# Side-chain substitutions in a minibinder against bacterial transglutaminase

The target was a bacterial transglutaminase.

Target sequence: MKTVSNVDISAGIKRHIATERRKSADKKFHVNYRGKNLALDLIRVHDDRLSSLGGGKYFACVDMKAADGTVYDIDFVMAGQAGSMTVTETSVHKINGKPLYNWKEQGGSWKKVRVS

Starting binder sequence: NYKQEVEDVVELMLKEINNYLKAREYELAYKEARRVERYWKEQGMGPGPVYTKMKKLAGKAYRIYAKVKLLQQ

All structures and effects described here were predicted by a model rather than measured, and real binding may differ.

## 1. Y2R + K15I

The double substitution Y2R + K15I, in the binder's first helix, was predicted to improve binding. Neither tyrosine nor arginine at position 2 made lasting contact with the target. Binder K15 had rested against target L42, which the shorter isoleucine only grazed, and binder L12 lost its contact with target R21. These contacts did not explain the gain, and neither substitution could be credited alone. The mutant became the parent sequence.

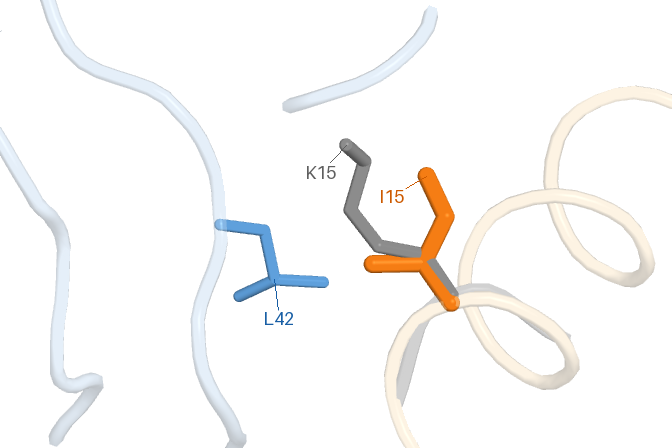
Binder substitution K15I beside target L42, with the old side chain in gray, the new one in orange and the target residue in blue. These views use one predicted model apiece and draw its polar contacts as dashes; the text counts only contacts that most of the models share.

## 2. E16Q

With E16Q, in the first helix, the binder was predicted to bind more weakly, and the parent sequence was kept. E16 had formed a salt bridge with target K14, lain against target R44 and hydrogen-bonded to the backbone of target V45. Glutamine, similar in shape but uncharged, preserved all but the salt bridge. Losing that charge pair with nothing in return was the likely cost.

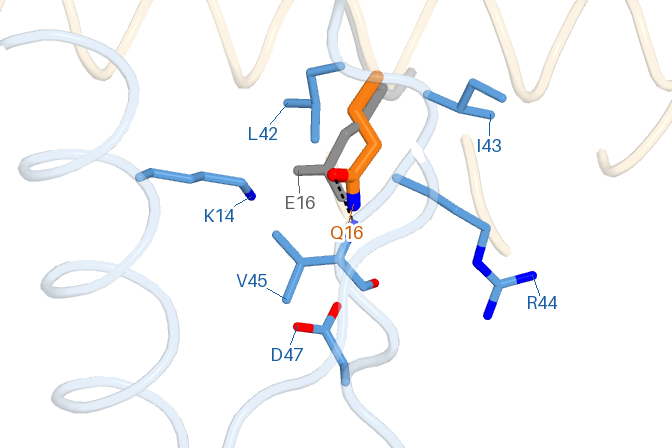
Binder substitution E16Q among target K14, L42, I43, R44, V45 and D47.

## 3. E16I + Y20W

The mutant E16I + Y20W was predicted to bind about as tightly as the parent sequence. Isoleucine gave up the salt bridge to target K14 and the hydrogen bond to target V45, and met target L42 in place of R44. One helical turn along, tryptophan stayed against target R44 but lacked the tyrosine's hydrogen bond. Binder L12 regained target R21, while binder Y39 lost target A11. New nonpolar contact may have offset the lost polar bonds, though the two effects could not be separated. Neither substitution was retained.

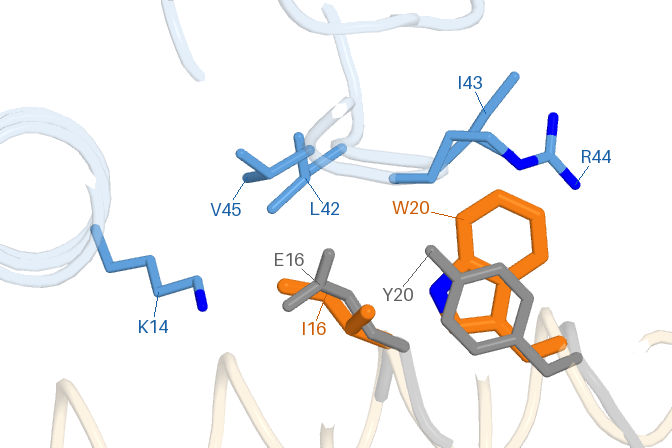
Binder substitutions E16I + Y20W with target K14, L42, I43, R44 and V45.

## 4. L12F + E16H

Combining L12F + E16H was predicted to impair binding severely, and the pair was discarded. Binder L12 had nestled among target K14, I17, A18 and L42, one turn from the salt bridge and backbone hydrogen bond of binder E16. The mutant could not be placed reliably on the target. Crowding by phenylalanine, loss of the glutamate's interactions, or both could have been responsible.

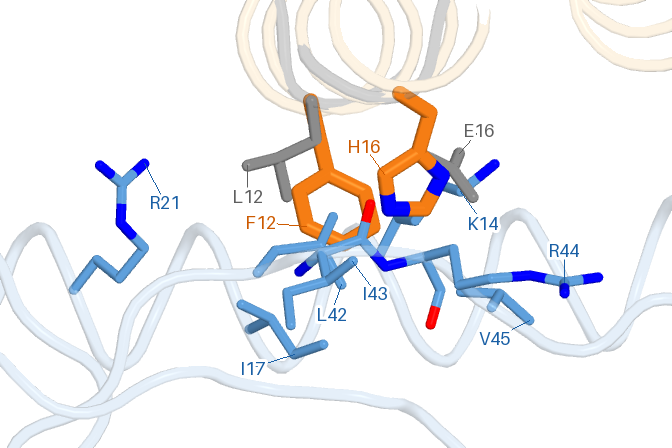
Binder substitutions L12F + E16H laid onto the parent sequence's pose, with target K14, I17, R21, L42, R44 and V45.

## 5. V9F

V9F, in the first helix, was predicted to diminish binding sharply and was not kept. Valine had sat against K14 and R15 of the target helix. Phenylalanine also reached target A11, but binder M13 lost contact with target K14, and binder Y39 with target A11. The ring probably displaced these neighbors, a cost not repaid by new contacts from binder L12 to target R21 and from binder N19 to the backbone of target L42.

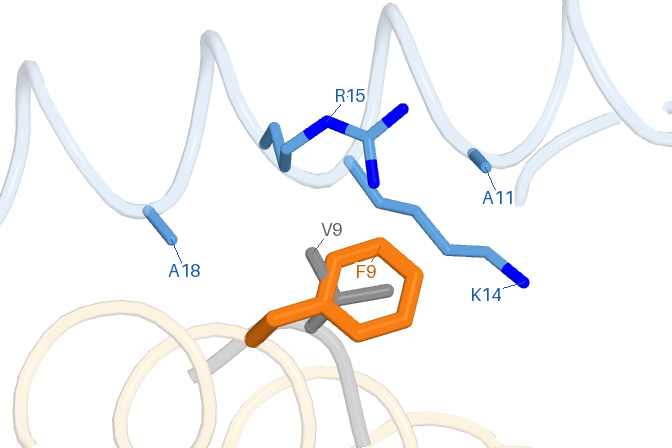
Binder substitution V9F facing target A11, K14, R15 and A18.

## 6. V9M

The V9M mutant was predicted to bind more weakly, leaving the parent sequence in place. Like phenylalanine, methionine extended to target A11, while binder M13 and Y39 lost their contacts with target K14 and A11, respectively. The penalty was smaller, perhaps because a flexible chain adapts to a tight space better than a rigid ring.

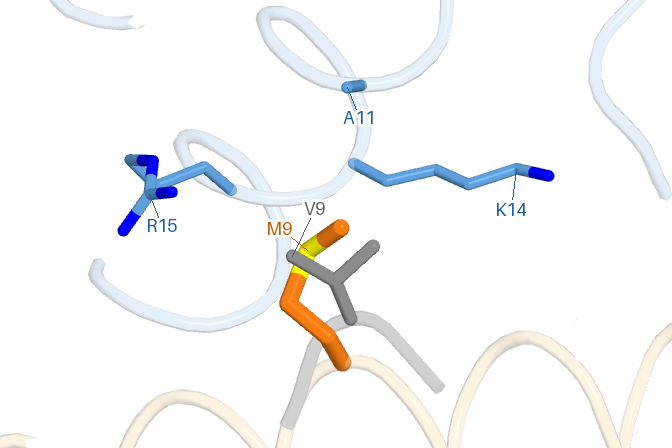
Binder substitution V9M facing target A11, K14 and R15.

## 7. V9Y + Y20Q

Much weaker binding was predicted for V9Y + Y20Q, which was set aside. The substitutions enlarged the side chain facing target K14 and R15 and removed the tyrosine that had lain against target R44 and hydrogen-bonded to it. No dependable binding geometry emerged, and this mutant alone could not show which change mattered.

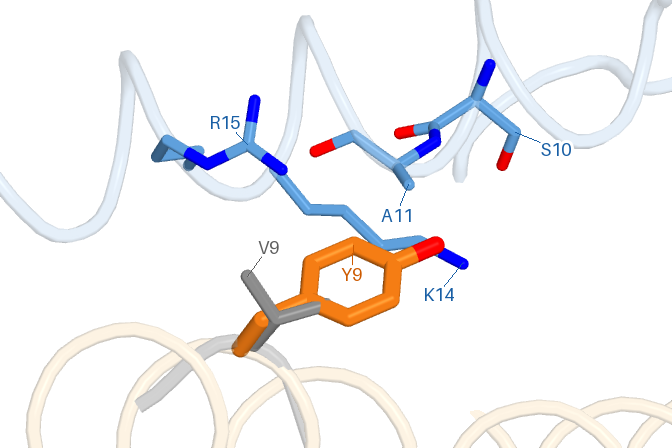
Binder substitution V9Y laid onto the parent sequence's pose, near target S10, A11, K14 and R15.

## 8. V9Y

On its own, V9Y was predicted to impair binding greatly and was rejected. Tyrosine reached target A11, while binder M13 and Y39 again parted from the target, supporting the inference that position 9 had little spare room. V9Y was thus sufficient for a large loss, and the effect of Y20Q remained unknown.

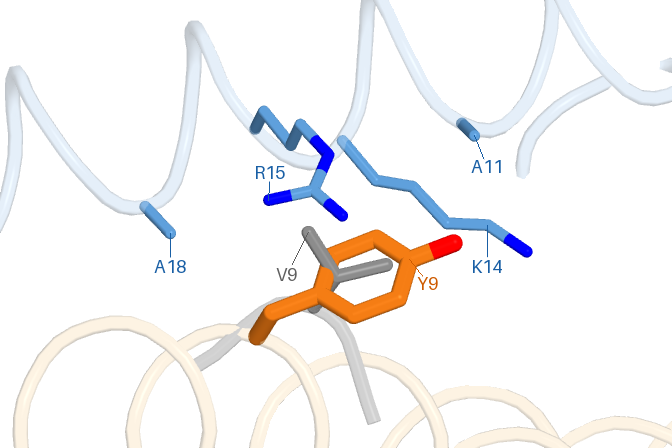
Binder substitution V9Y with target A11, K14, R15 and A18.

## 9. I15Y + N19V

The first-helix pair I15Y + N19V was predicted to diminish binding strongly and was dropped. Binder I15 had only brushed target L42, whereas binder N19 had hydrogen-bonded to the backbone of target I43, in a strand. The mutant's position on the target was uncertain. A valine side chain cannot make that hydrogen bond, but the bulk of tyrosine may also have contributed.

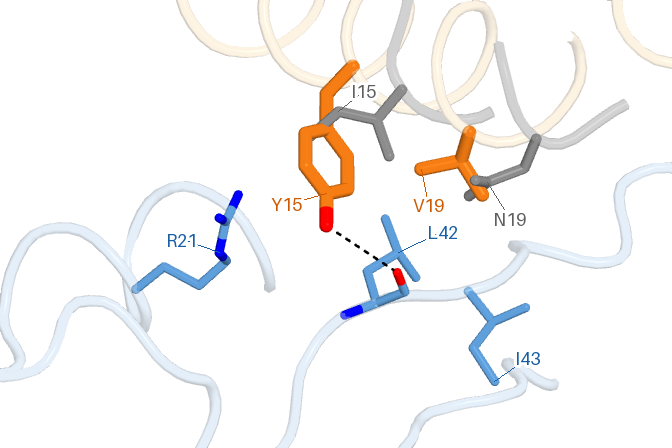
Binder substitutions I15Y + N19V near target R21, L42 and I43.

## 10. E32Y

E32Y, in the second helix, was predicted to leave binding essentially unchanged. Glutamate had formed a salt bridge with target K14 while lying close to the like charge of target D47. Tyrosine instead leaned on D47 and hydrogen-bonded to it. Binder E16 gained packing against target K14, and binder Y39 lost target A11. The gains and losses apparently canceled, and the parent sequence kept E32.

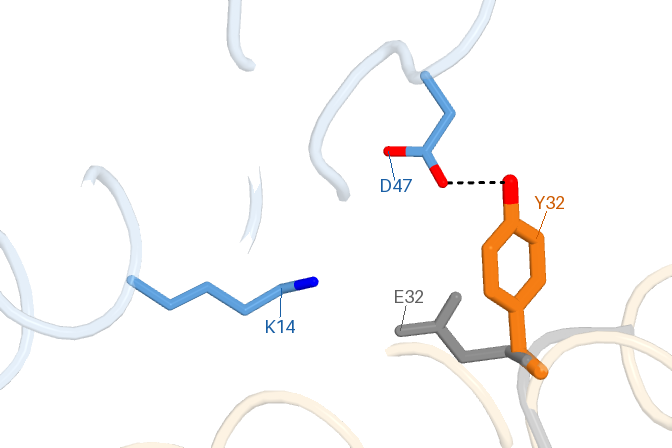
Binder substitution E32Y with target K14 and D47.

## 11. L12Q

The L12Q mutant was predicted to bind far more weakly and was not carried forward. Glutamine still touched target K14 and A18 but lost the hydrophobic target residues I17 and L42. Added contacts from binder E5, V9 and N19 did not compensate. Because glutamine is close to leucine in size, the result suggested a need for nonpolar character at this site between the target's helix and strand.

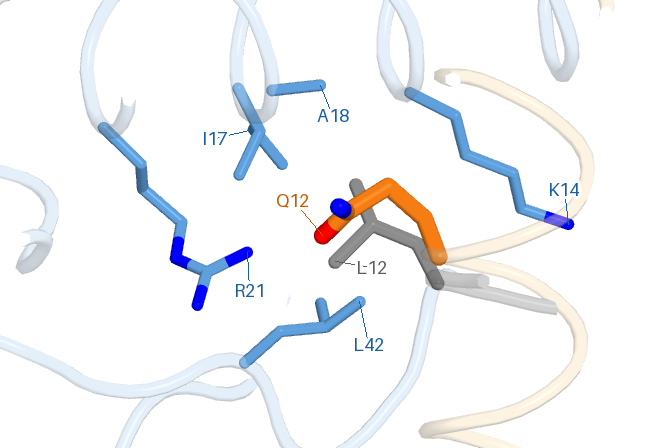
Binder substitution L12Q among target K14, I17, A18, R21 and L42.

## 12. E16Y

Introducing E16Y was predicted to impair binding severely, so the parent sequence stood. Glutamate had engaged target K14, R44 and V45, but the mutant had no well-defined placement for comparison. Since isoleucine had been tolerated here alongside Y20W, lost charge was probably only part of the cause; the large ring may also have fitted poorly against the target strand.

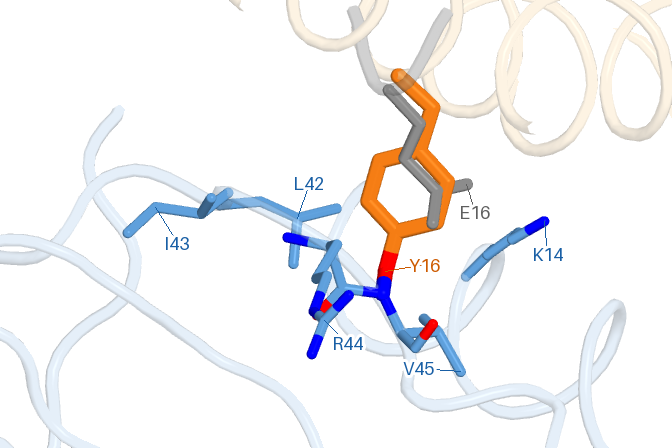
Binder substitution E16Y with target K14, L42, I43, R44 and V45.

## 13. K67L

K67L, in the third helix, was predicted to boost binding and joined the parent sequence. Neither lysine nor leucine made persistent contact with the target, so the interface offered no explanation. An indirect effect on the binder's own fold was possible but unproven.

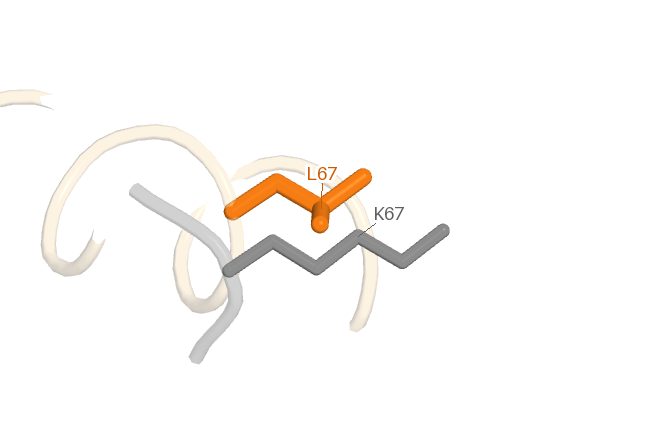
Binder substitution K67L, with no target residue close enough to be drawn.

## 14. R35Q

The second-helix mutant R35Q was predicted to bind more tightly and became the new parent sequence. Arginine had lain against target D47 and formed a salt bridge with it, whereas glutamine merely skimmed target V7. The contacts alone did not account for the gain. Conceivably, the salt bridge had returned less than it cost to immobilize and desolvate a long, charged side chain.

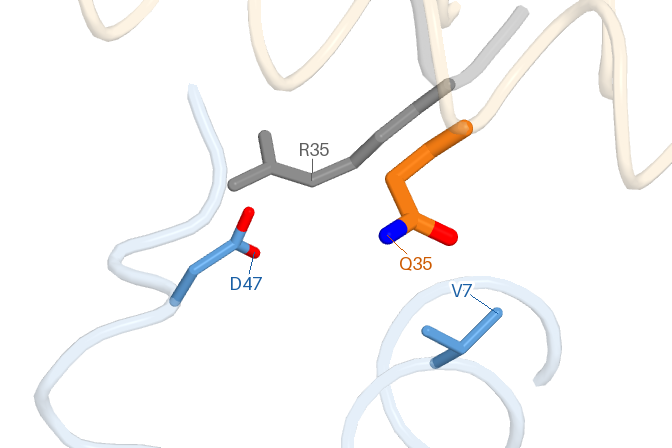
Binder substitution R35Q with target V7 and D47.

## 15. V9E

V9E was predicted to diminish binding drastically and was discarded. Although valine's neighbors, target K14 and R15, were both positively charged, glutamate yielded no trustworthy arrangement of the complex. Valine had probably been touching the hydrocarbon stems of those side chains, where a carboxylate would lose water without necessarily reaching their charged tips.

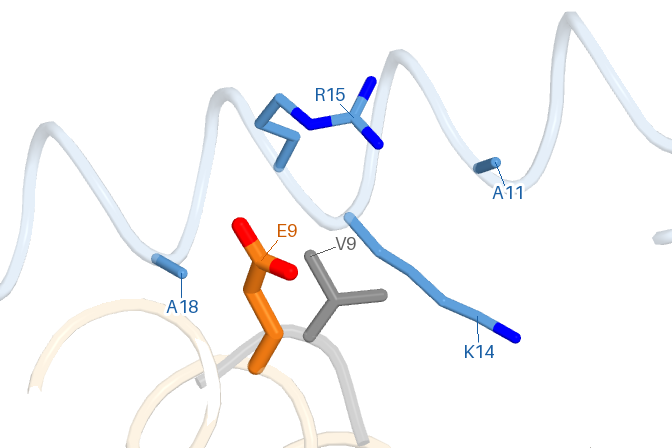
Binder substitution V9E near target A11, K14, R15 and A18.

## 16. L12K

With L12K, the binder was predicted to bind much more weakly, and leucine was retained. In the parent sequence, L12 contacted target K14, I17, A18, R21 and L42; the mutant could not be positioned with any certainty. Lysine would have brought a positive charge into a hydrophobic patch flanked by basic residues, a likely mismatch consistent with the result for L12Q.

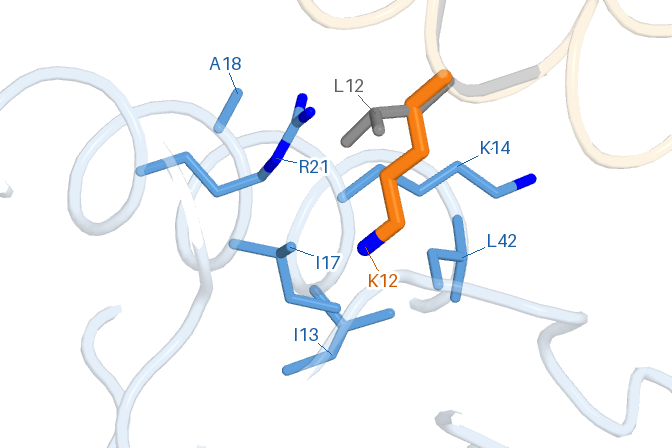
Binder substitution L12K laid onto the parent sequence's pose, among target I13, K14, I17, A18, R21 and L42.

## 17. Y39D

Little change in binding was predicted for Y39D, in the second helix, and it was not adopted. In this parent sequence, tyrosine made only glancing contact with target A11 and R15, and aspartate made none that lasted. The position appeared peripheral, suggesting that loss of the Y39 contact had not been the main fault of the bulky position 9 mutants.

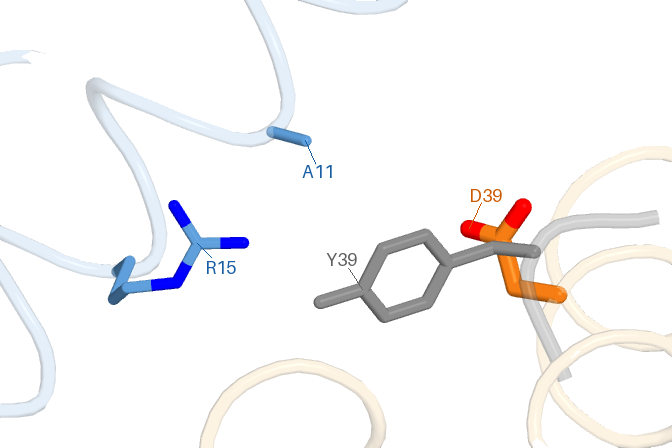
Binder substitution Y39D with target A11 and R15.

## 18. Y65I + L67K

The third-helix pair Y65I + L67K was predicted to have no appreciable effect on binding and was not kept. Neither position engaged the target before or after, although binder D8 gained a contact with target A18. Restoring K67 might have been expected to undo the earlier gain. Y65I may have compensated, or the benefit of leucine may have depended on the surrounding sequence.

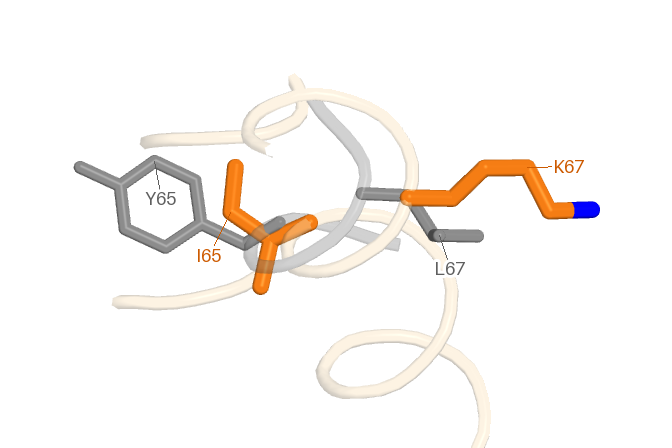
Binder substitutions Y65I + L67K, with no target residue near enough to be drawn.

## 19. G59A

The G59A mutant was predicted to bind about as tightly as the parent sequence, which was retained. Position 59, in the third helix, made no sustained contact with the target as either residue. Alanine generally favors helices more than glycine does, but any such stabilization did not show in predicted binding.

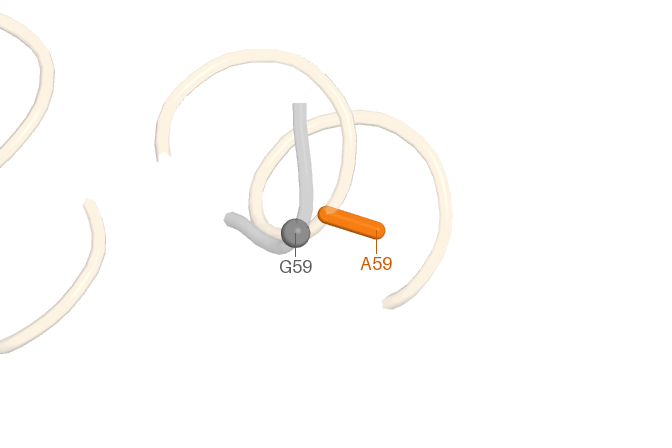
Binder substitution G59A, with no target residue within drawing range.

## The final design and what the predictions favor

The best design carried Y2R + K15I + R35Q + K67L and was predicted to bind far more tightly than the starting binder, with a confidently modelled interface.

Final binder sequence: NRKQEVEDVVELMLIEINNYLKAREYELAYKEARQVERYWKEQGMGPGPVYTKMKKLAGKAYRIYALVKLLQQ

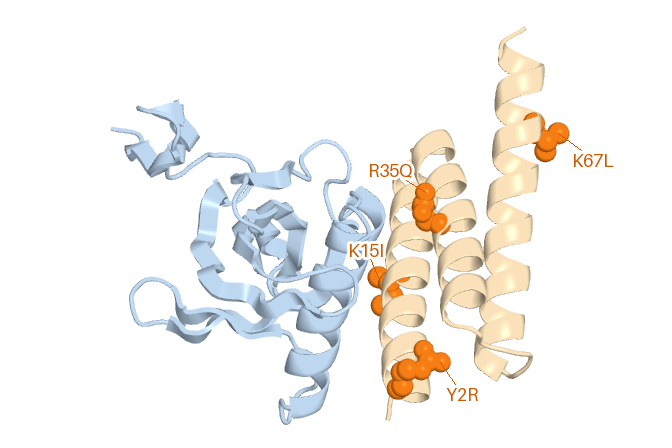
The whole final complex, with the target in pale blue, the binder in pale orange and the side chains that differ from the start as orange spheres.

The gains came from the rim of the interface or beyond it, and none was explained by new contacts. The core was preserved, with the binder's first helix lying against a helix and a strand of the target.

Within that core, the predictions favor a small nonpolar side chain, valine, at binder position 9 against target K14 and R15, and leucine at position 12 against target I17, A18 and L42. At position 16 they favor glutamate, which paired with target K14 and hydrogen-bonded to the backbone of target V45, although isoleucine was an even trade when accompanied by Y20W. Binder N19 and Y20 supplied hydrogen bonds to the backbone of target I43 and to target R44, respectively, but neither was substituted alone. Binder D8, paired with target R22, and binder M13, against target K14, were never varied.

Around the core, the predictions accept glutamate or tyrosine at binder position 32, tolerate aspartate at 39 and prefer glutamine to arginine at 35. They disfavor bulk or negative charge at position 9, polar or positive side chains at 12, and a lone change to glutamine or tyrosine at 16. Although this face of the target is rich in lysine and arginine, the predictions favor closely fitting aliphatic side chains at its center, with acidic residues placed where they can reach the surrounding positive charges.